# Helical minibinders on the strand face of a Streptomyces toxin

The surface covered by the binder was a patch of strands, edged by loops and a short stretch of helix, on a Streptomyces type II toxin-antitoxin system toxin of the RelE/ParE family. The binder, an 89-residue miniprotein, laid its first and third helices across this patch. Every structure and binding effect described here was predicted by computation, and none was measured.

Target sequence: MTATAPGYTHVFSVEARAEYQGLSPQDRALVDMAVGLLEKDPYPDKGTAPEGPDARRAFINGDLSLRYGVHRHHLVIAEINGRADRDFLFGSDR

Starting binder sequence: SEEELRELKELARNLIEDIREFLEEVDKEEEEGLSEEVKLIIYMKKQRLKEIVSELEEFLRTGDLEIAQRVPRYYFDYAEIKDYIERRR

A model of the two together, with the target as the first chain:
Amino acid sequence: MTATAPGYTHVFSVEARAEYQGLSPQDRALVDMAVGLLEKDPYPDKGTAPEGPDARRAFINGDLSLRYGVHRHHLVIAEINGRADRDFLFGSDR
Amino acid sequence: SEEELRELKELARNLIEDIREFLEEVDKEEEEGLSEEVKLIIYMKKQRLKEIVSELEEFLRTGDLEIAQRVPRYYFDYAEIKDYIERRR
Repeated sequence: MTATAPGYTHVFSVEARAEYQGLSPQDRALVDMAVGLLEKDPYPDKGTAPEGPDARRAFINGDLSLRYGVHRHHLVIAEINGRADRDFLFGSDR
Repeated sequence: SEEELRELKELARNLIEDIREFLEEVDKEEEEGLSEEVKLIIYMKKQRLKEIVSELEEFLRTGDLEIAQRVPRYYFDYAEIKDYIERRR
């Protein structure tokens, strides 16, 4: 009787896995929490937006976001982006 | 892990099903009014989808871990190709 799937199950692309493994422990914990929320509801009222065909972006905080898709019961994680692109305290982005 | 591999195989099976259904729909569509350049691009994108299906089938047959790592990317590749073809109609 008991259903074992709470909704969706995530898979990481090769790129997303590499970015995840390069995160700080604190940022990995935030990604874990975000993925858990998306596994229960991949279309929350706030904090995500469409980003290309059959893809969405979840905004974890000002420095951290992830791009994902939903295919049947899978949450497909494409990218994890870990920094703001344009606000560098010391000049150009290197 | 065994659980991750099982999920990737299920994703692969579902992708093959969806891609084959999409290819059948595209084959029914008339190309009248499309430029020769667009027809060639659609042909090349259809061939890419067939290559993806072939790789996914190989993964299901062999469990090849290099293919397994690419399965999530194939979902997004398919989504982009599908969008291109549908926008041209």

The binder's first helix ran past the target's T9, V11, R17 and the segment from H71 to H74. Its third helix covered target residues F12 to E15, P53 to A55, and strand positions including Y68, G69, V76 and A78. Each candidate was built on the incumbent, the best design so far, and compared with it. All substitutions were in the binder.

## The third helix and the neighboring rim

The first candidate, P to K at position 72, was predicted to be severely damaging. The binder's proline had rested against the target's F12 and S13, and with lysine no reliable complex emerged. A compact ring probably suited this spot better than a long, charged chain.

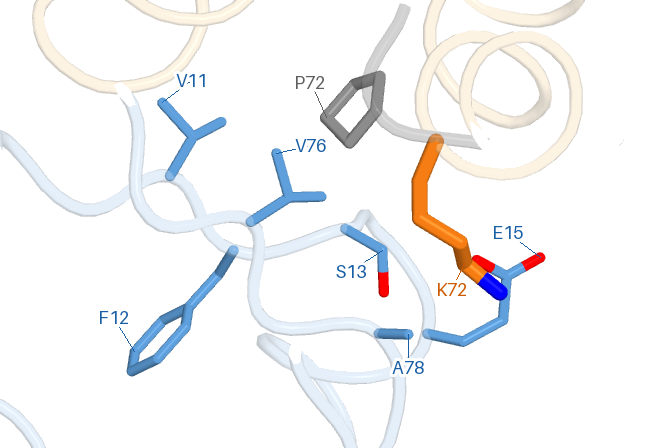
P to K at position 72 near target F12 and S13, with the old side chain in gray, the new one in orange and target residues in blue. Dashes in these pictures mark polar contacts in a single prediction; the text follows the consensus of the predictions, so the two can differ.

E to Q at position 10, together with Q to Y at position 69, was predicted to be tolerated. The binder's Q10 still touched target H74 but lost the glutamate's contact and hydrogen bond with H73, while its Y69 met target V14 as the glutamine had. Neither original side chain seemed essential, and the starting design remained the incumbent.

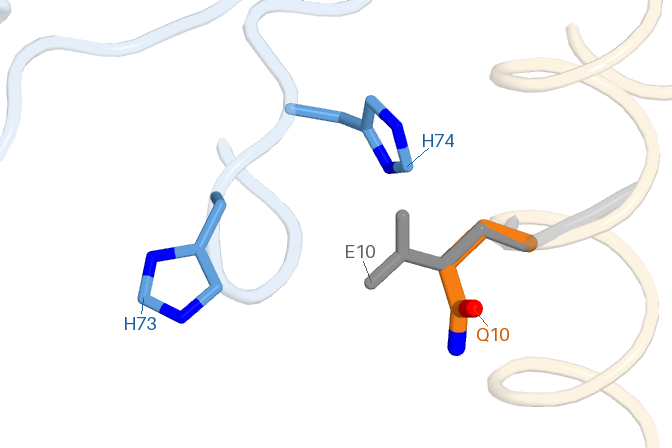
E to Q at position 10, beside target H73 and H74.

Pairing R to Q at position 73 with F to W at position 76 left predicted binding about the same. The glutamine gave up a salt bridge to target E15. The tryptophan lay against the same target residues as the phenylalanine (A55, Y68, G69, V76 and A78), so this largely nonpolar patch apparently accepted either ring. The pair was not kept.

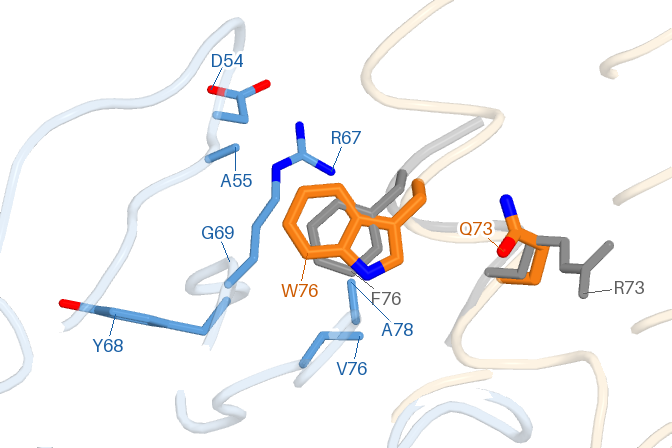
F to W at position 76 and R to Q at position 73, with target A55, Y68, G69, V76 and A78.

## Along the first helix

L to A at position 15, combined with R to Q at position 73, was predicted to impair binding greatly. The binder could no longer be placed with confidence. Since the glutamine had been tolerated in another pairing, suspicion fell on the alanine, probably too short to replace the leucine against target H71.

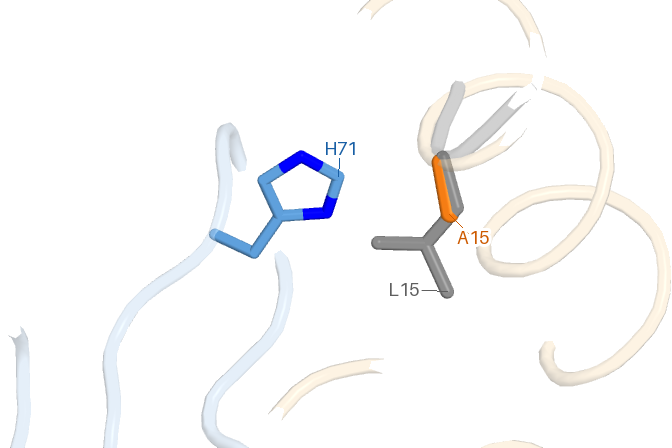
L to A at position 15, next to target H71.

The modelled interface deteriorated with L to V at position 8 and E to D at position 17. The binder's L8 had touched target V11, and its E17 had formed a salt bridge with target R72. Both substitutions preserved chemical character but shortened the reach, and either could have caused the uncertain placement that followed.

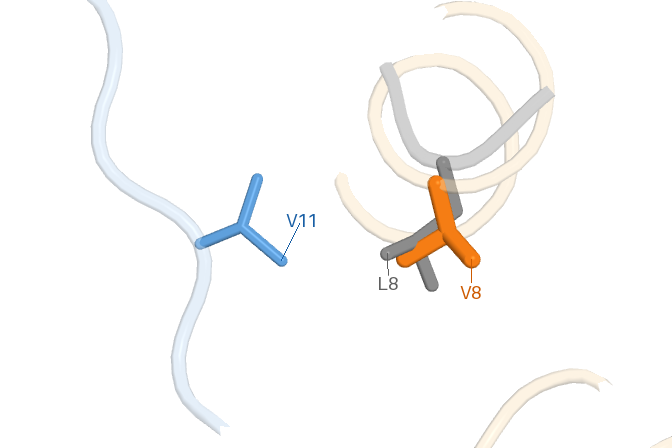
L to V at position 8, facing target V11.

E to Y at position 4 was predicted to weaken binding. The glutamate had paired with target R17, a charge partnership that tyrosine could not reproduce, and the candidate found no dependable binding position.

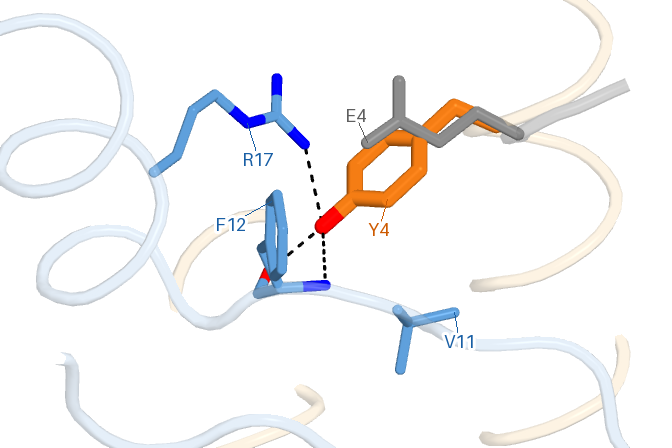
E to Y at position 4, near target V11, F12 and R17.

## Polar contacts on both helices

On its own, R to W at position 73 was predicted to be very harmful. The arginine had bridged to target E15, and with tryptophan the complex became uncertain. An earlier candidate had lost that bridge without evident cost, so the bulky ring was the likelier problem.

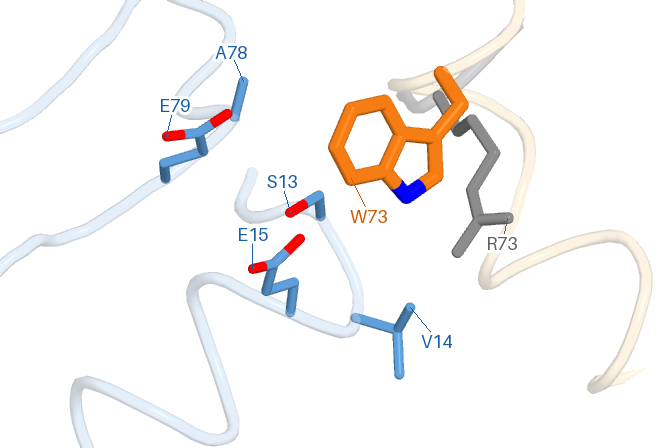
R to W at position 73, near target S13, V14 and E15.

With L to T at position 8 and N to R at position 14, the modelled interface deteriorated sharply. No trustworthy arrangement remained. Threonine offered less nonpolar surface to target V11, while arginine put a positive charge where asparagine had hydrogen-bonded to the positive target R72. Both explanations were plausible, and this candidate could not separate them.

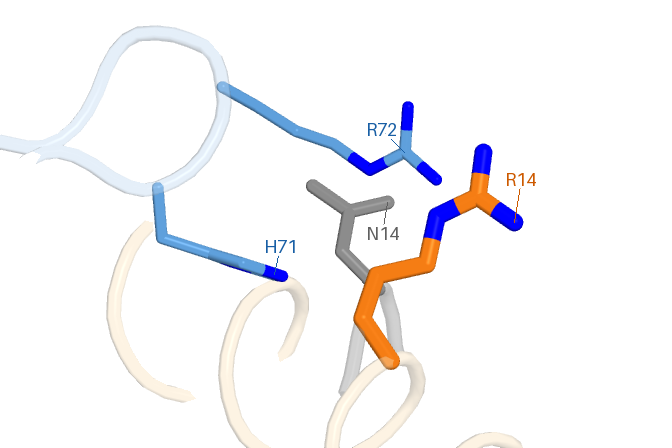
N to R at position 14, beside target H71 and R72.

K to R at position 82 was predicted to be harmless but brought no clear gain. The lysine had made no lasting target contact, whereas the arginine formed a salt bridge with target D54. An added contact was evidently no guarantee of a better design, and the incumbent stayed.

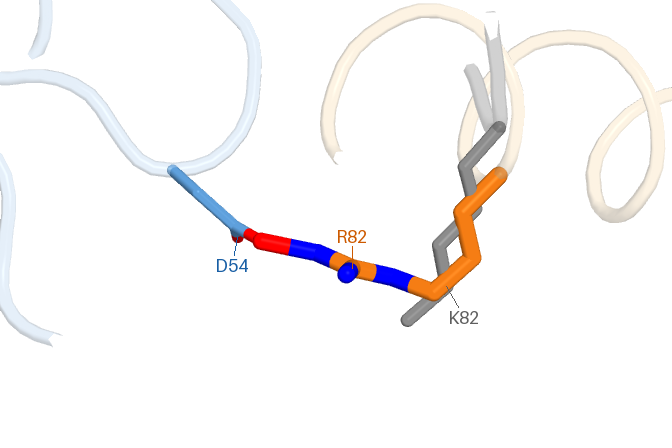
K to R at position 82, with target D54.

## Beside the target's F12 and its histidine loop

P to L at position 72 was predicted to weaken binding drastically. The proline's fit against target F12 and S13 gave way to an unresolved placement. Because nonpolar leucine fared as poorly as lysine, the site probably depended on proline's small size or its constraint on the backbone.

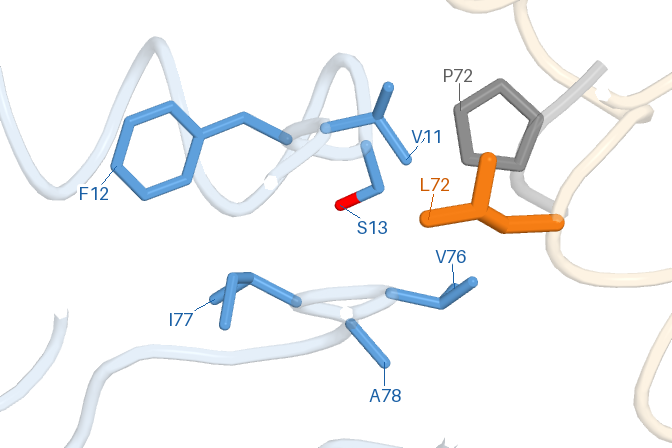
P to L at position 72, near target V11, F12 and S13.

The candidate carrying E to H at position 10 and N to Q at position 14 was predicted to be highly damaging. The original residues had hydrogen-bonded to target H73 and R72, respectively, and their replacements yielded no credible complex. Position 10 had already accepted glutamine, which cast suspicion on the longer amide at 14, although the histidine could not be cleared.

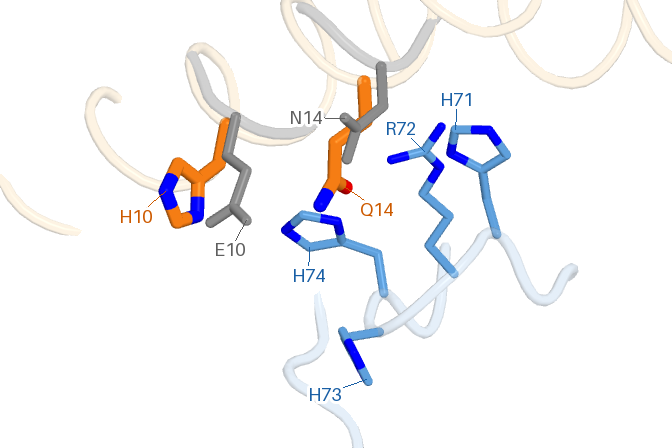
N to Q at position 14 and E to H at position 10, along target H71 to H74.

## The margins of the interface

E to D at position 32, with Y to F at position 78, was predicted to be advantageous. Neither the loop position 32 nor the third-helix position 78 touched the target consistently, before or after. The binder's K82 gained a salt bridge to target D54, but a similar bridge from arginine had made little difference, so the contacts did not really explain the gain. Both substitutions were carried forward in the new incumbent, with neither separately credited.

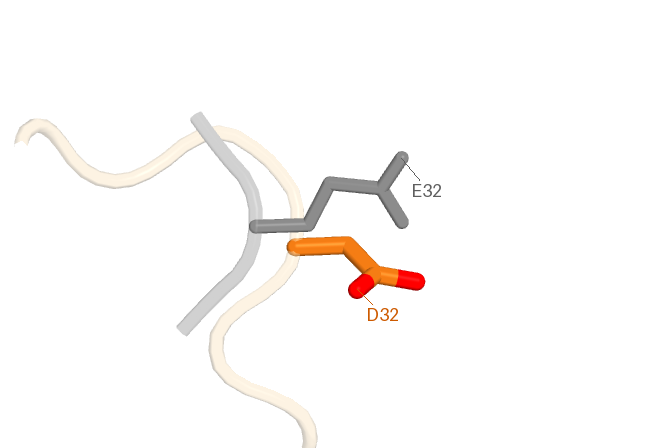
E to D at position 32, with no target residue close enough to be drawn.

For E to V at position 10, the prediction was that binding would hardly change. Valine retained the contact with target H74 and dropped the one with H73. As with glutamine, a negative charge seemed unnecessary here, and the incumbent was unchanged.

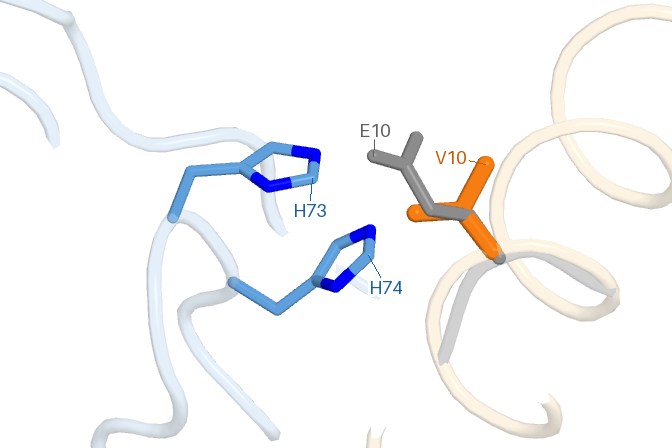
E to V at position 10, beside target H73 and H74.

## Around the target's H71 and the adjoining strands

L to W at position 15 was predicted to impair binding severely. Leucine had sat against target H71, but tryptophan left the binder without a well-defined position. Alongside the alanine candidate, this suggested a space suited to a medium-sized nonpolar side chain.

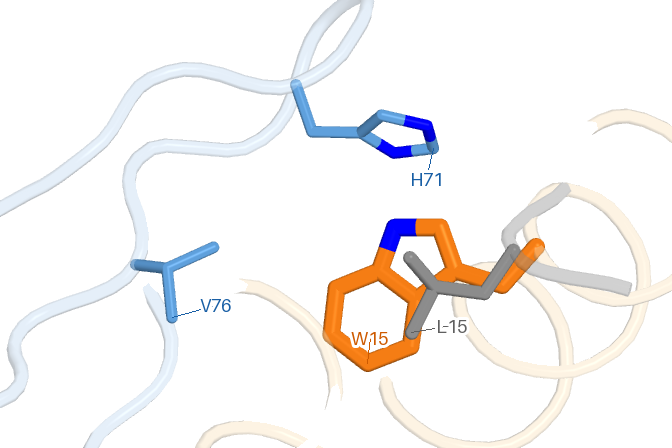
L to W at position 15, near target H71 and V76.

E to H at position 7 was predicted to be harmful. Histidine still touched target T9 but lost the glutamate's hydrogen bonds to target H73 and H74. A flexible carboxylate was probably the better partner for those two rings.

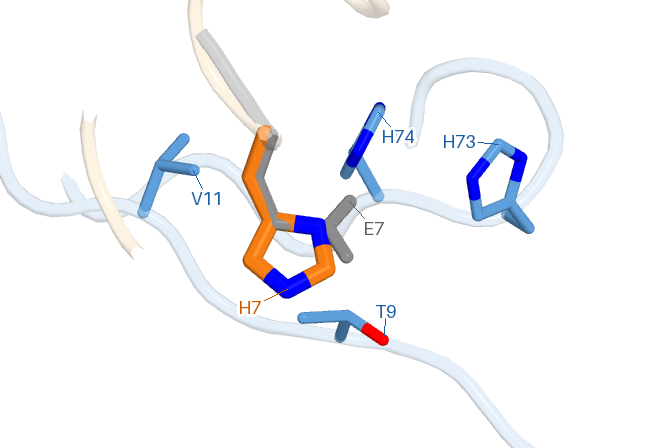
E to H at position 7, with target T9, V11, H73 and H74.

The modelled interface also deteriorated with Y to Q at position 75. The tyrosine had hydrogen-bonded to the backbone of target D54 and V70 while lying against G69, V70, H71 and V76. Glutamine kept only the H71 contact, and the bridge from binder K82 to target D54 disappeared too. The shorter side chain apparently could not span the site.

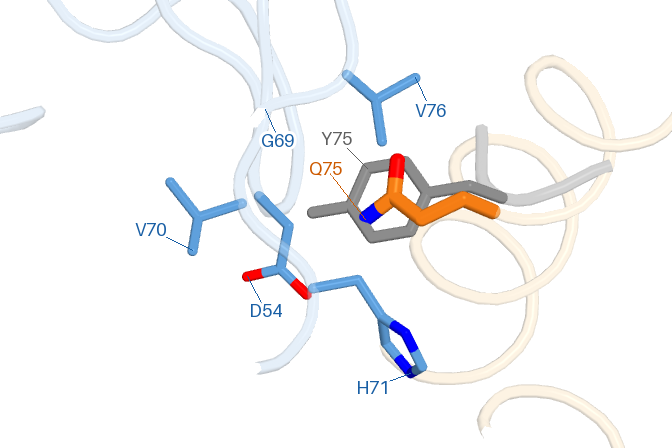
Y to Q at position 75, among target D54, G69, V70, H71 and V76.

## Charged residues around the strand face

E to L at position 4 was predicted to weaken binding greatly. Leucine could not form the salt bridge to target R17, and the binding arrangement became unreliable. Two uncharged replacements had now fared poorly, supporting the inference that the charge mattered.

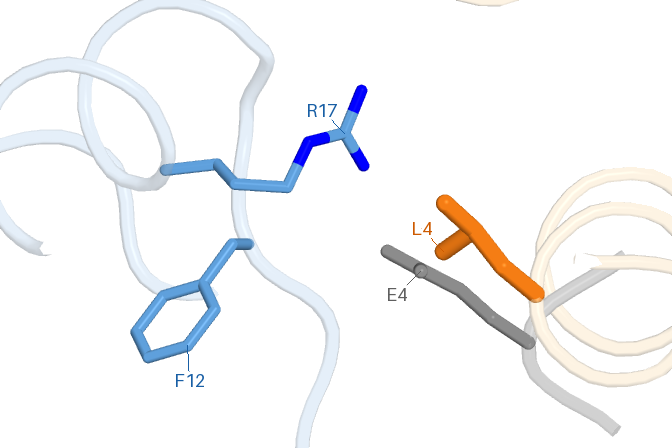
E to L at position 4, near target F12 and R17.

Y to R at position 75 was predicted to improve binding greatly. Arginine preserved the backbone hydrogen bonds to target D54 and V70, lay against D54, G69 and H71, and added a salt bridge to D54. It probably supplied both the reach that glutamine lacked and a complementary charge.

The surroundings shifted as well. Binder L11 gained contact with target H74, and binder D18 and F78 settled against target H71. Binder A79 lost touch with target P53 and D54, and binder K82 lost its bridge. This candidate became the incumbent.

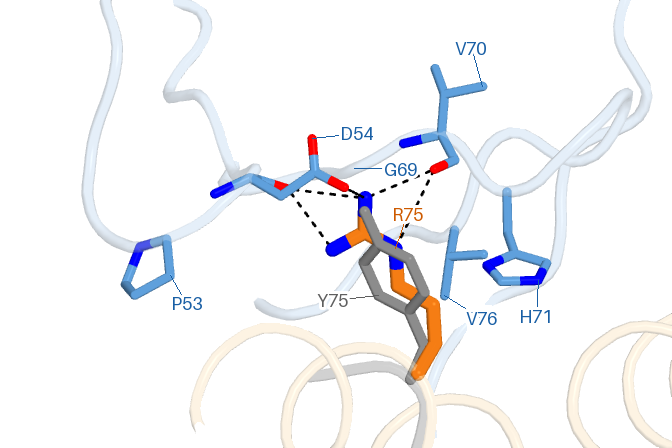
Y to R at position 75, among target P53, D54, G69, V70 and H71.

L to Y at position 11, with L to F at position 15, was predicted to be strongly damaging. Both leucines had touched target H71, and binder L11 had also reached target H74. No convincing complex was obtained. The aromatic rings may have crowded this area, although their separate effects were unknown.

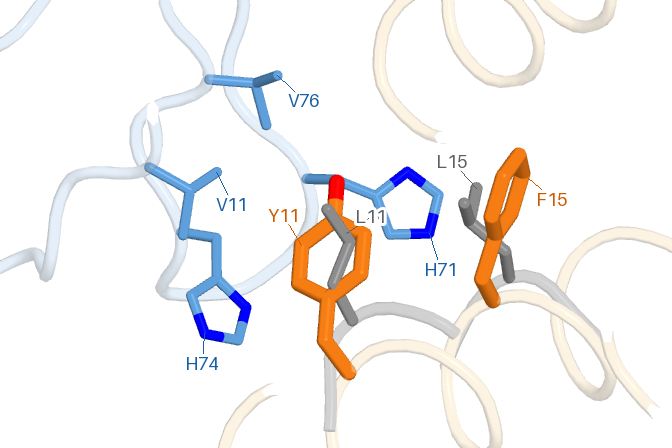
L to Y at position 11 and L to F at position 15, laid onto the incumbent's pose near target V11, H71, H74 and V76.

## What the target's surface favored

The best design overall carried E to D at position 32, Y to R at position 75 and Y to F at position 78. Its interface was modelled with confidence, and its predicted binding was far better than that of the starting design.

Final binder sequence: SEEELRELKELARNLIEDIREFLEEVDKEEEDGLSEEVKLIIYMKKQRLKEIVSELEEFLRTGDLEIAQRVPRYRFDFAEIKDYIERRR

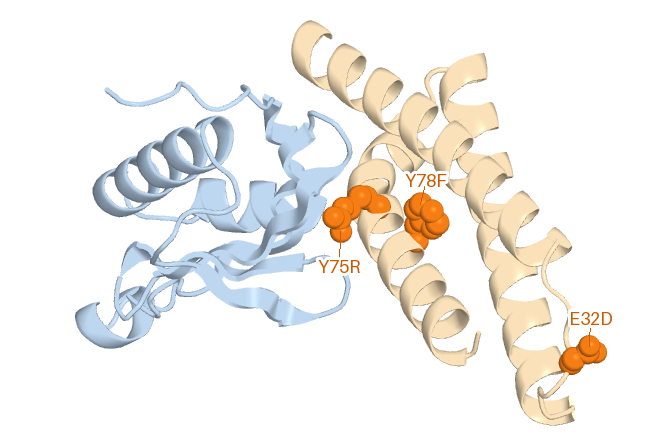
The whole final complex, with the target in pale blue, the binder in pale orange and side chains that differ from the start as orange spheres.

On the binder's third helix, the predictions favored arginine at 75 to engage both the charge and backbone of target D54, proline at 72 against target F12 and S13, and an aromatic ring at 76 over the nonpolar patch. On the first helix, they favored glutamate at 4 for target R17 and at 7 for the histidine loop. They also supported keeping leucines at 8, 11 and 15, and N14 and E17 facing target R72, though much of that evidence came from paired substitutions. The binder's D18 contacted target H71 and R72 but was never varied.

Binder positions 10, 69 and 82 appeared more forgiving. The predictions argued against replacing the proline at 72, removing the acids at 4 and 7, shortening the side chain at 75, or putting bulky rings at 15 or 73.